Interviewer: What is the target?

Designer: RsmD, a 16S rRNA guanine methyltransferase from a Planctomycetota bacterium. The binder is a 65-residue minibinder.

Interviewer: Here is the target sequence: MLASVSDAAPALLYPARVRIIAGEYRGRRLEAVPGDGTRPMLDRVKESLFSTLQQRFDGARVLDLFSGTGSLGLEALSRGAAHVRLVESHVAALKVLRDNAKALDVVKRVEIVRGDALDPALWDVAGAAPDVVFCDPPYPLLESGPLRRKLFDAIRALVLERMSDGILVFHSPRRVVLASEFGAGLEIDEREYGTNSLWYVERAAESHPSGARAPEAGA

And the starting binder: RRPTREELYRRFQIALMYGGGGDLSAAEADEMFDYLYDNYSPDDVARILSDRDAYLEFMARYRAR

A model of the two together, with the target as the first chain:
């Protein structure tokens, strides 16, 4: 377990508010981690996220880096993702995640992996680069210092080096993250929803050579 | 060194998202922060924003207003 408990967040009421919003499993409830659990994205923010990326999920390879209860990854599956990998390091959250997949009868349709979300060995989905990545990190990664730097380095490596024509969605509190922290070569679109920010991160377009296809960097 | 108002505001935004109150509008959140900042010493604000029980107690008192 981590060193600092002084930054522990207060408990929230999770079980009644965590559910699949649309698609094949619309209306199905997801159990939350009891007590000191993950913070699932509010339904309003989640709906805005999935409305914004609506066209990207059909047939997609989706990577959920800090999956928690599986709210984002399982929603993507419900909306037509072909392959979903859900990464989670916390044992209690993994149990809940596996129970949720079992309850939806999707254990064979998703890949649940215990590990460090920032480990590049875990970033393939069904043997290939992901098309969509969800990055909804716990608060220690948003504190100043080495973990925050490692997080943004991982985001950059994913978008610029691993993914070809994909998009990463990063969730943060409002006014805690600066666009400049993502660095050069990325196209950043921040949208605020109350006290939440969603950051849509993709590779910046190359200069416009005649007849060129969509930009793609070989990493 | 005493944290600036801006630093406390950023800590407050983190507390809202991870600790409760993330459903507030930006205007509601700013009003709550102004109340916290204006009615507590800087040391108490820092403690409230880093101590789970203190944060929950503050939230309960604020919402009961």
């Amino acid at each position: 377990m981590l060193a600092s408990v002084s930054d522990a967040a207060p408990a929230l009421l999770y079980p009644a508010r965590v559910r699949i919003i649309a698609g094949e499993y619309r209306g199905r409830r997801l159990e939350a981690v009891p007590g000191d659990g993950t913070r699932p994205m509010l339904d309003r923010v989640k709906e805005s996220l999935f409305s914004t990326l609506q066209q990207r999920f059909d047939g997609a390879r989706v990577l959920d880096l800090f999956s928690g209860t599986g709210s984002l990854g399982l929603e993507a599956l419900s909306r037509g993702a072909a392959h979903v990998r859900l990464v989670e390091s916390h044992v209690a959250a993994l149990k809940v995640l596996r129970d949720n997949a079992k309850a939806l009868d999707v254990v064979k349709r998703v890949e649940i992996v215990r590990g460090d979300a920032l480990d590049p060995a875990l970033w393939d989905v069904a043997g290939a680069a992901p098309d969509v990545v969800f990055c909804d990190p716990p608060y220690p990664l948003l504190e100043s210092g080495p973990l925050r730097r490692k997080l943004f380095d991982a985001i950059r490596a994913l978008v610029l080096e691993r993914m070809s024509d994909g998009i990463l969605v990063f969730h943060s509190p409002r006014r805690v993250v600066l666009a400049s922290e993502f660095g050069a070569g990325l196209e950043i679109d921040e949208r605020e929803y109350g006290t939440n920010s969603l950051w849509y991160v993709e590779r910046a377009a190359e200069s416009h050579p005649s007849g060129a296809r969509a930009p793609e960097a070989g990493a | 060194r005493r944290p600036t108002r801006e630093e406390l505001y950023r800590r407050f935004q983190i507390a809202l998202m991870y600790g409760g109150g993330g459903d507030l509008s930006a205007a509601e959140a700013d009003e709550m922060f102004d109340y916290l900042y204006d009615n507590y010493s800087p040391d108490d604000v820092a403690r409230i924003l880093s101590d789970r029980d203190a944060y929950l107690e503050f939230m309960a008192r604020y919402r009961a207003r």

Where is the site?

Designer: Mostly on target loops, around Arg39, Pro137 to Leu142, His171 to Val176, and Thr195 and Asn196. The binder meets them with its first helix, the following loop and its second helix. Every structure and binding outcome here is a prediction from a modeled interface, not a measurement.

Interviewer: Does mutating binder methionine 17 to threonine compromise recognition?

Designer: Yes, predicted recognition is severely compromised. Met17, in the first helix, rests against target His171, Ser172 and Pro173. With threonine, the binder has no reliable placement. A short, branched side chain probably cannot reach that surface.

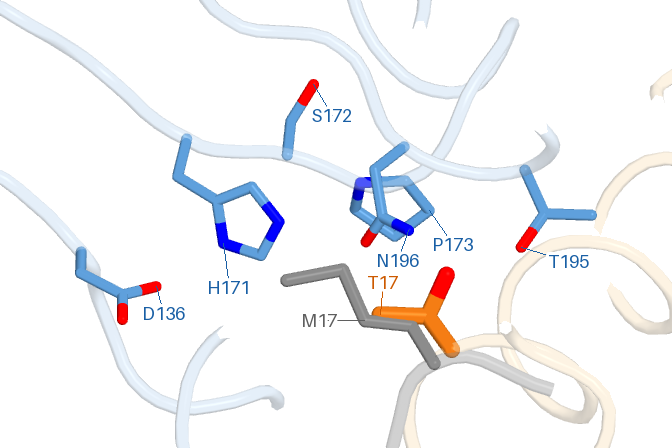
Methionine 17 to threonine near target His171, Ser172 and Pro173, with the old side chain gray, the new one orange and target residues blue. In every panel, a dashed line is a polar contact in that particular model; some don't hold up in repeat predictions, and the text doesn't count them.

Interviewer: Does glutamine 13 to asparagine, in the same helix, improve complementarity?

Designer: Yes, predicted binding improves greatly, and this variant becomes the baseline. Gln13 only grazes target Pro173, Arg174, Val176 and Thr195, whereas Asn13 settles against Arg174. Binder Arg10 also gains contact with target Val176, although binder Tyr9 loses its hydrogen bond to Arg175. The shorter amide may let the helix seat more snugly.

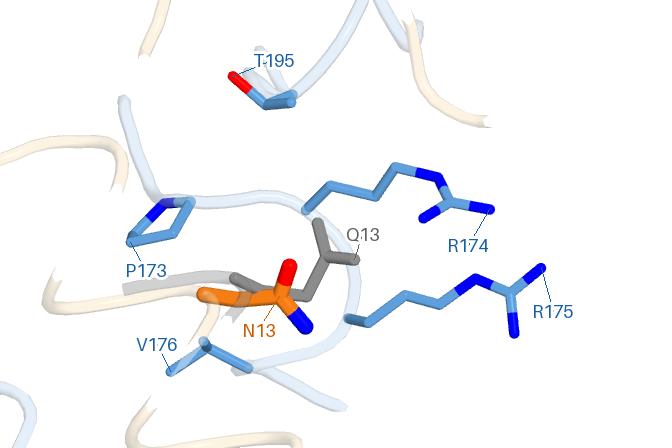
Glutamine 13 to asparagine, with target Pro173 to Val176 and Thr195.

Interviewer: What is the net effect of serine 25 to asparagine with alanine 29 to glycine?

Designer: Essentially none is predicted, so the baseline stays. Either loop residue at 25 just brushes target Gly194 and Thr195, and glycine gives up Ala29's slight touch on Thr195 from the second helix. Binder Met17 gains contact with target Asn196, and binder Leu24 a backbone hydrogen bond to Thr195, without evident benefit.

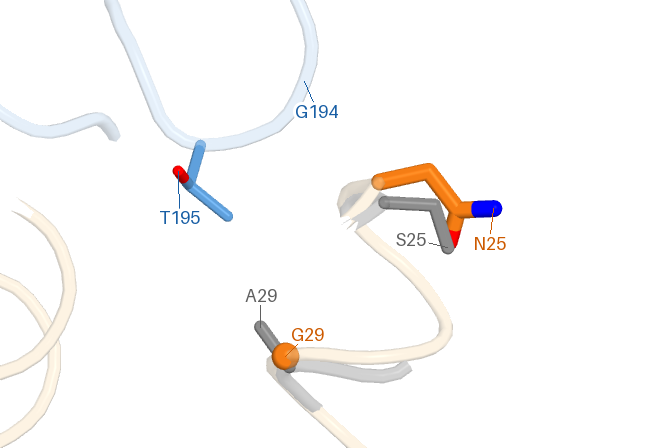
Serine 25 to asparagine and alanine 29 to glycine, with target Gly194 and Thr195.

Interviewer: Explain what glycine 22 to aspartate does.

Designer: It leaves predicted binding about unchanged and is not kept. In the binder's loop, Gly22 hydrogen bonds through its backbone to target Thr195 and Asn196. Aspartate adds a salt bridge with Arg39 and contact with Leu42, but loses the Asn196 bond. These may cancel out.

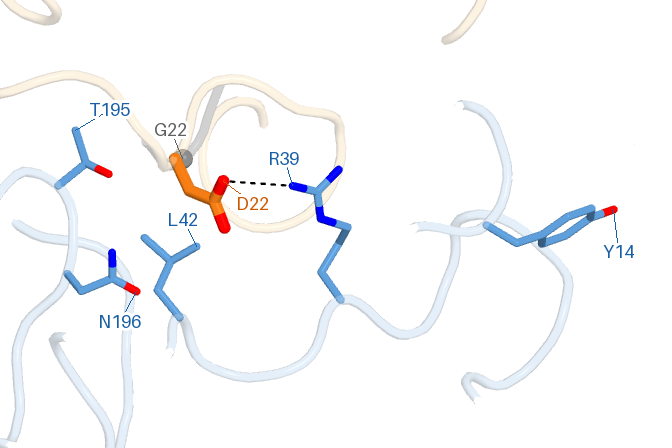
Glycine 22 to aspartate, with target Arg39, Leu42, Thr195 and Asn196.

Interviewer: Does isoleucine 14 to phenylalanine compromise recognition?

Designer: Yes, heavily, according to the model. From the first helix, Ile14 leans on target Val176. Phenylalanine also reaches Tyr139, Leu142 and Pro173, but the binder shifts: its Tyr18 leaves target Leu142, and its Gly22 loses the bond to Asn196. The rigid ring seems to gain its contacts at the expense of others.

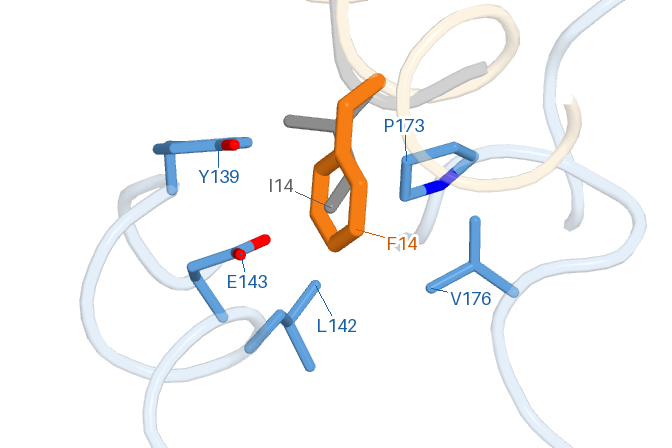
Isoleucine 14 to phenylalanine, with target Tyr139, Leu142, Pro173 and Val176.

Interviewer: Does arginine 52 to methionine improve complementarity?

Designer: No, predicted binding worsens sharply. Neither residue at this fourth-helix position holds a lasting target contact in this comparison, yet the binder moves and its Tyr18 loses target Pro173. The contacts do not explain so large a loss.

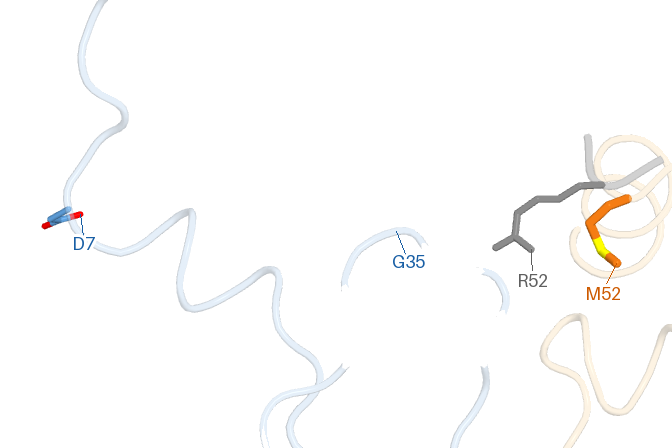
Arginine 52 to methionine, with target Asp7 and Gly35.

Interviewer: What is the net effect of glycine 22 to serine?

Designer: No real change is expected, and glycine stays. Serine preserves both backbone bonds to target Thr195 and Asn196, while binder Tyr18 loses contact with Pro173. Position 22 appears to work through its backbone and to tolerate a small side chain.

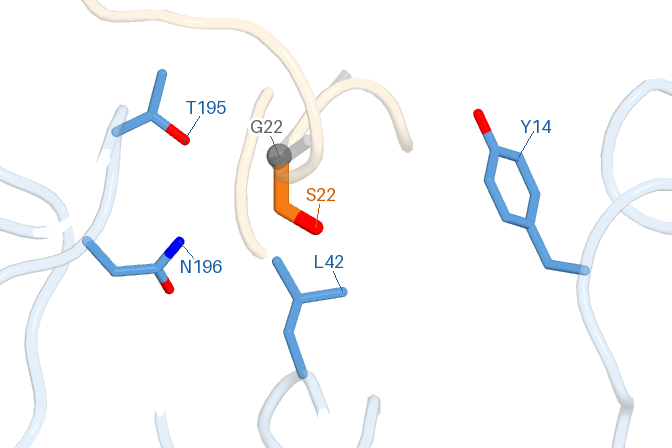
Glycine 22 to serine, with target Leu42, Thr195 and Asn196.

Interviewer: Explain what alanine 26 to methionine does.

Designer: It badly impairs predicted binding. Ala26, in the second helix, lies against target Arg174, and with methionine the complex has no dependable arrangement. There is probably little room there beyond a methyl group.

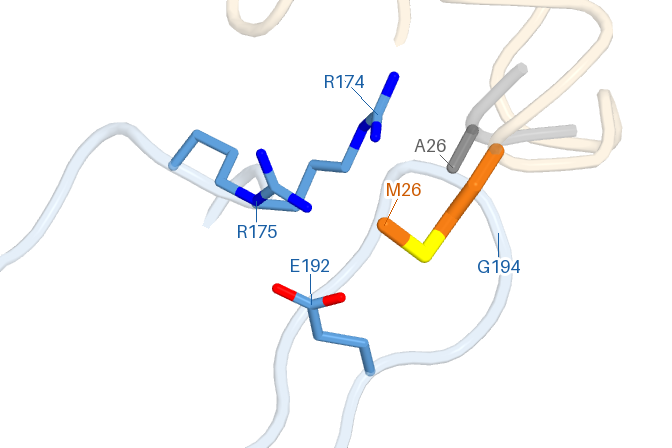
Alanine 26 to methionine, with target Arg174, Arg175, Glu192 and Gly194.

Interviewer: Does glycine 19 to phenylalanine compromise recognition?

Designer: No, predicted recognition improves, giving a new baseline. Gly19, in the first helix, has no stable target contact, and phenylalanine only skims target Arg39. The binder repositions, and its Tyr18 loses Pro173. Replacing a flexible glycine may steady the helix, but the contacts alone do not account for the gain.

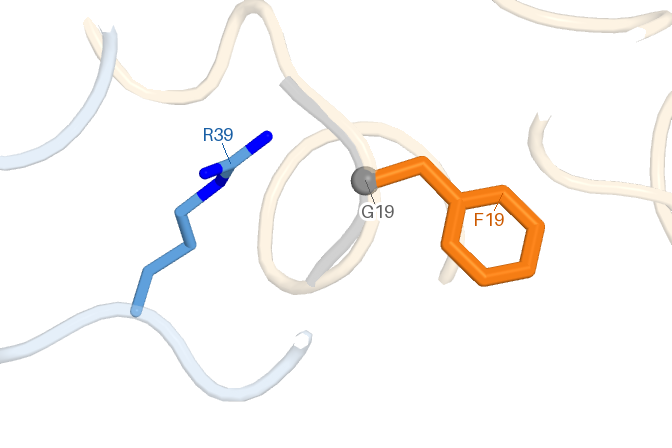
Glycine 19 to phenylalanine, with target Arg39.

Interviewer: Does alanine 26 to tryptophan with leucine 56 to isoleucine improve complementarity?

Designer: No, modeled binding is much worse. Tryptophan still touches target Arg174 but loses the backbone hydrogen bond Ala26 makes to it in this baseline. Neither fourth-helix residue at 56 engages the target steadily. The binder shifts, bringing its Tyr18 onto target Pro173 and its Phe19 onto Tyr139. Crowding at 26 would fit the methionine result, though these two mutations cannot be separated.

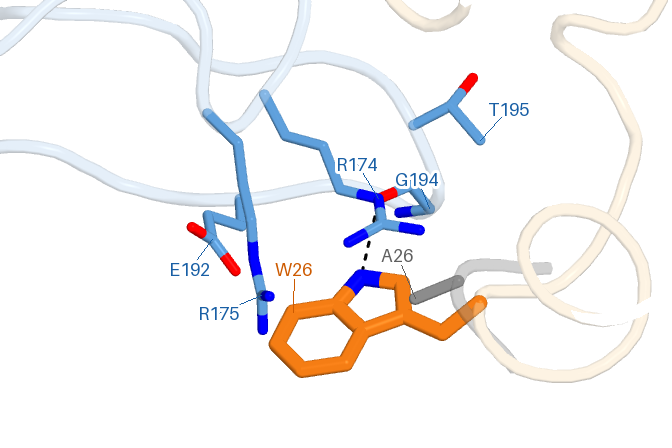
Alanine 26 to tryptophan, with target Arg174, Arg175, Gly194 and Thr195.

Interviewer: What is the net effect of tyrosine 18 to lysine?

Designer: A net loss in predicted binding. From the first helix, Tyr18 hydrogen bonds to the backbone of target Pro137 and nestles against Pro138, Tyr139 and Leu142. Lysine keeps only Tyr139 and adds a salt bridge with Glu143. As the binder moves, its Met17 leaves target His171 and Ser172, and its Ala26 loses the bond to Arg174. A charge pair seems a poor substitute for the ring.

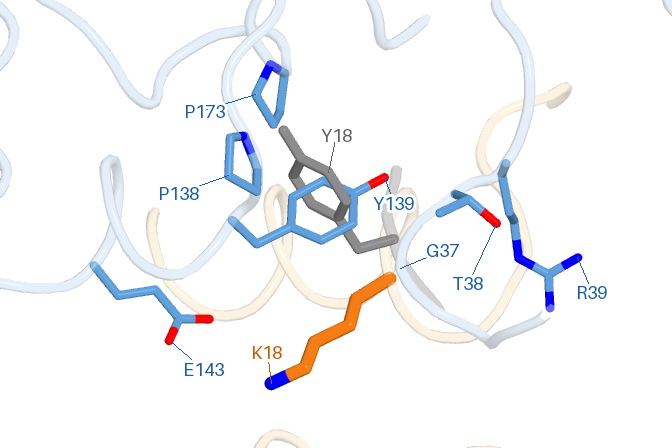
Tyrosine 18 to lysine, with target Pro138, Tyr139 and Glu143.

Interviewer: Explain what tyrosine 18 to leucine does.

Designer: It impairs predicted binding too. Leucine retains only target Tyr139, and in the shifted complex binder Met17 trades His171 and Ser172 for Tyr139. Hydrophobicity alone looks insufficient, suggesting that this spot suits a broad ring with a hydroxyl.

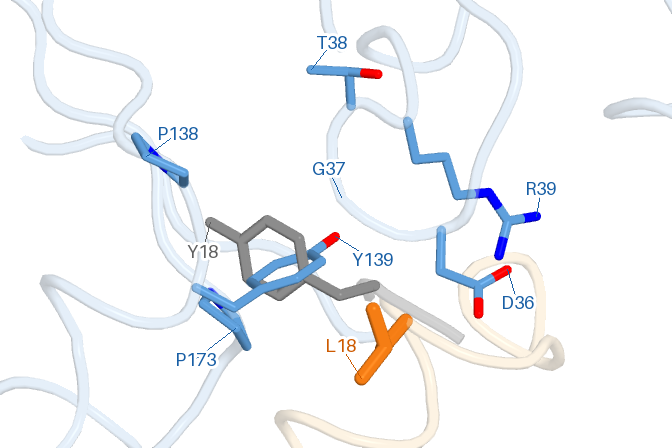
Tyrosine 18 to leucine, with target Pro138, Tyr139 and Pro173.

Interviewer: Does glycine 22 to asparagine with alanine 29 to proline compromise recognition?

Designer: Yes, predicted recognition suffers. Asn22 keeps both backbone bonds and adds contact with target Leu42, while Pro29, like alanine, merely grazes Arg174 and Thr195. The binder shifts, gaining contacts through its Asn13, Tyr18 and Phe19, but its Tyr9 loses a hydrogen bond to target Arg174. Proline may distort the second helix, though neither mutation is tested alone.

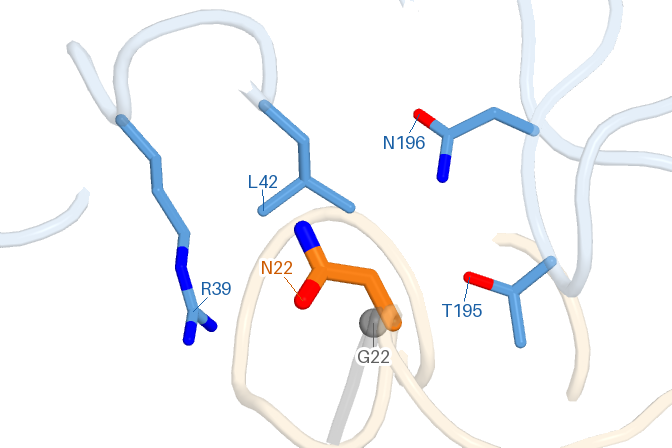
Glycine 22 to asparagine, with target Leu42, Thr195 and Asn196.

Interviewer: Does alanine 60 to lysine improve complementarity?

Designer: No, computed binding is about the same, so alanine stays. Neither residue makes a persistent target contact from the fourth helix. Binder Phe19 picks up target Tyr139, to no apparent advantage.

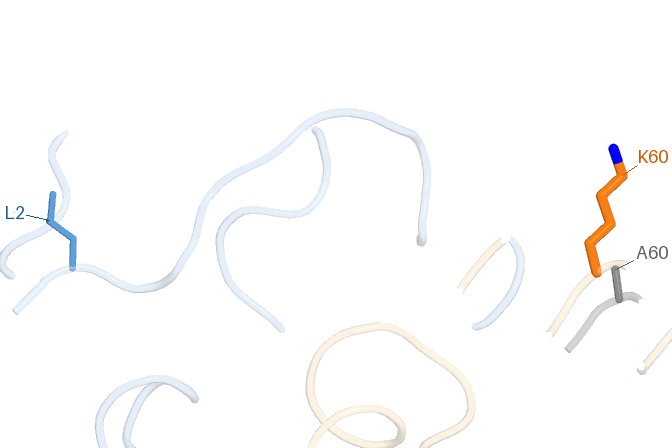
Alanine 60 to lysine, with target Leu2.

Interviewer: What is the net effect of isoleucine 14 to methionine with methionine 17 to arginine?

Designer: A net gain in predicted binding, and both are kept. The binder shifts, with Met14 covering target Tyr139, Leu142 and Val176, as isoleucine does in this baseline. Arg17 retains target His171 and Pro173, gives up Ser172 and Asn196, and adds a salt bridge with Asp136 and a hydrogen bond to the Arg39 backbone. Arginine offers methionine's reach plus a charged tip, a plausible source of the gain, but neither mutation can be credited alone.

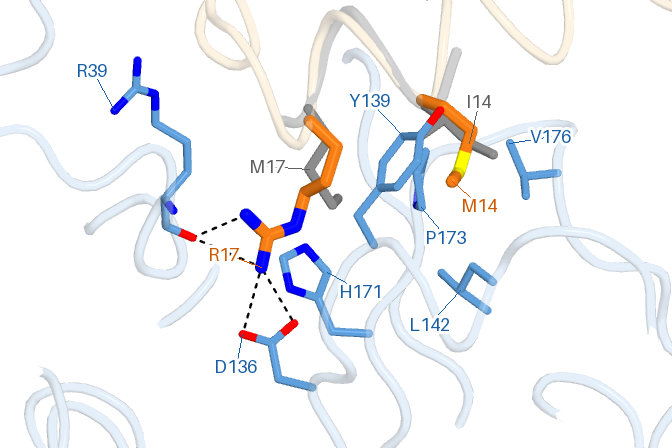
Isoleucine 14 to methionine and methionine 17 to arginine, with target Arg39, Asp136, Tyr139, Leu142, His171, Pro173 and Val176.

Interviewer: Which design is best overall?

Designer: That variant, carrying Asn13, Met14, Arg17 and Phe19. Its interface is confidently modeled, and it is predicted to bind far better than the start.

Its sequence is: RRPTREELYRRFNMALRYFGGGDLSAAEADEMFDYLYDNYSPDDVARILSDRDAYLEFMARYRAR

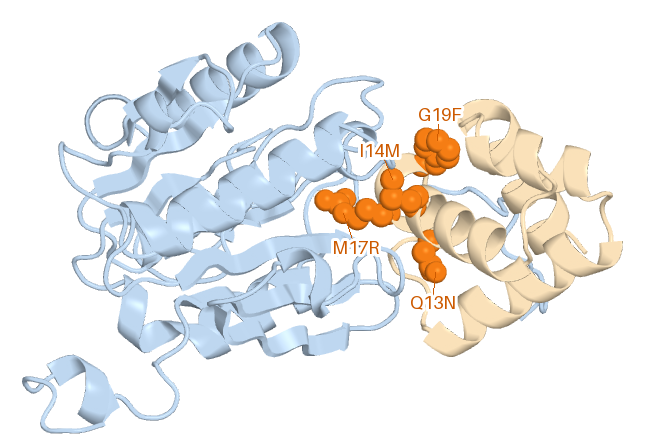
The final complex, with the target pale blue, the binder pale orange and side chains that differ from the start as orange spheres.

Interviewer: What does this target want from a binder?

Designer: The predictions favor a first helix carrying most of the interface. They favor tyrosine at 18 for target Pro137 to Leu142, a long side chain at 17 for His171 and Pro173, and a nonaromatic hydrophobe at 14 for Val176, with Arg17 and Met14 the best pairing tried. Asparagine is preferred at 13 and phenylalanine at 19.

Beyond that helix, the backbone at 22 should meet target Thr195 and Asn196, and a small residue at 26 should sit by target Arg174, which binder Tyr9 and Asp30 also hold. Binder Arg52 is worth keeping, although it ends up near the like-charged target Arg39.

The predictions disfavor threonine at 17, phenylalanine at 14, lysine or leucine at 18, bulk at 26 and possibly proline at 29. Extra contacts seem to offer little when they displace these anchors.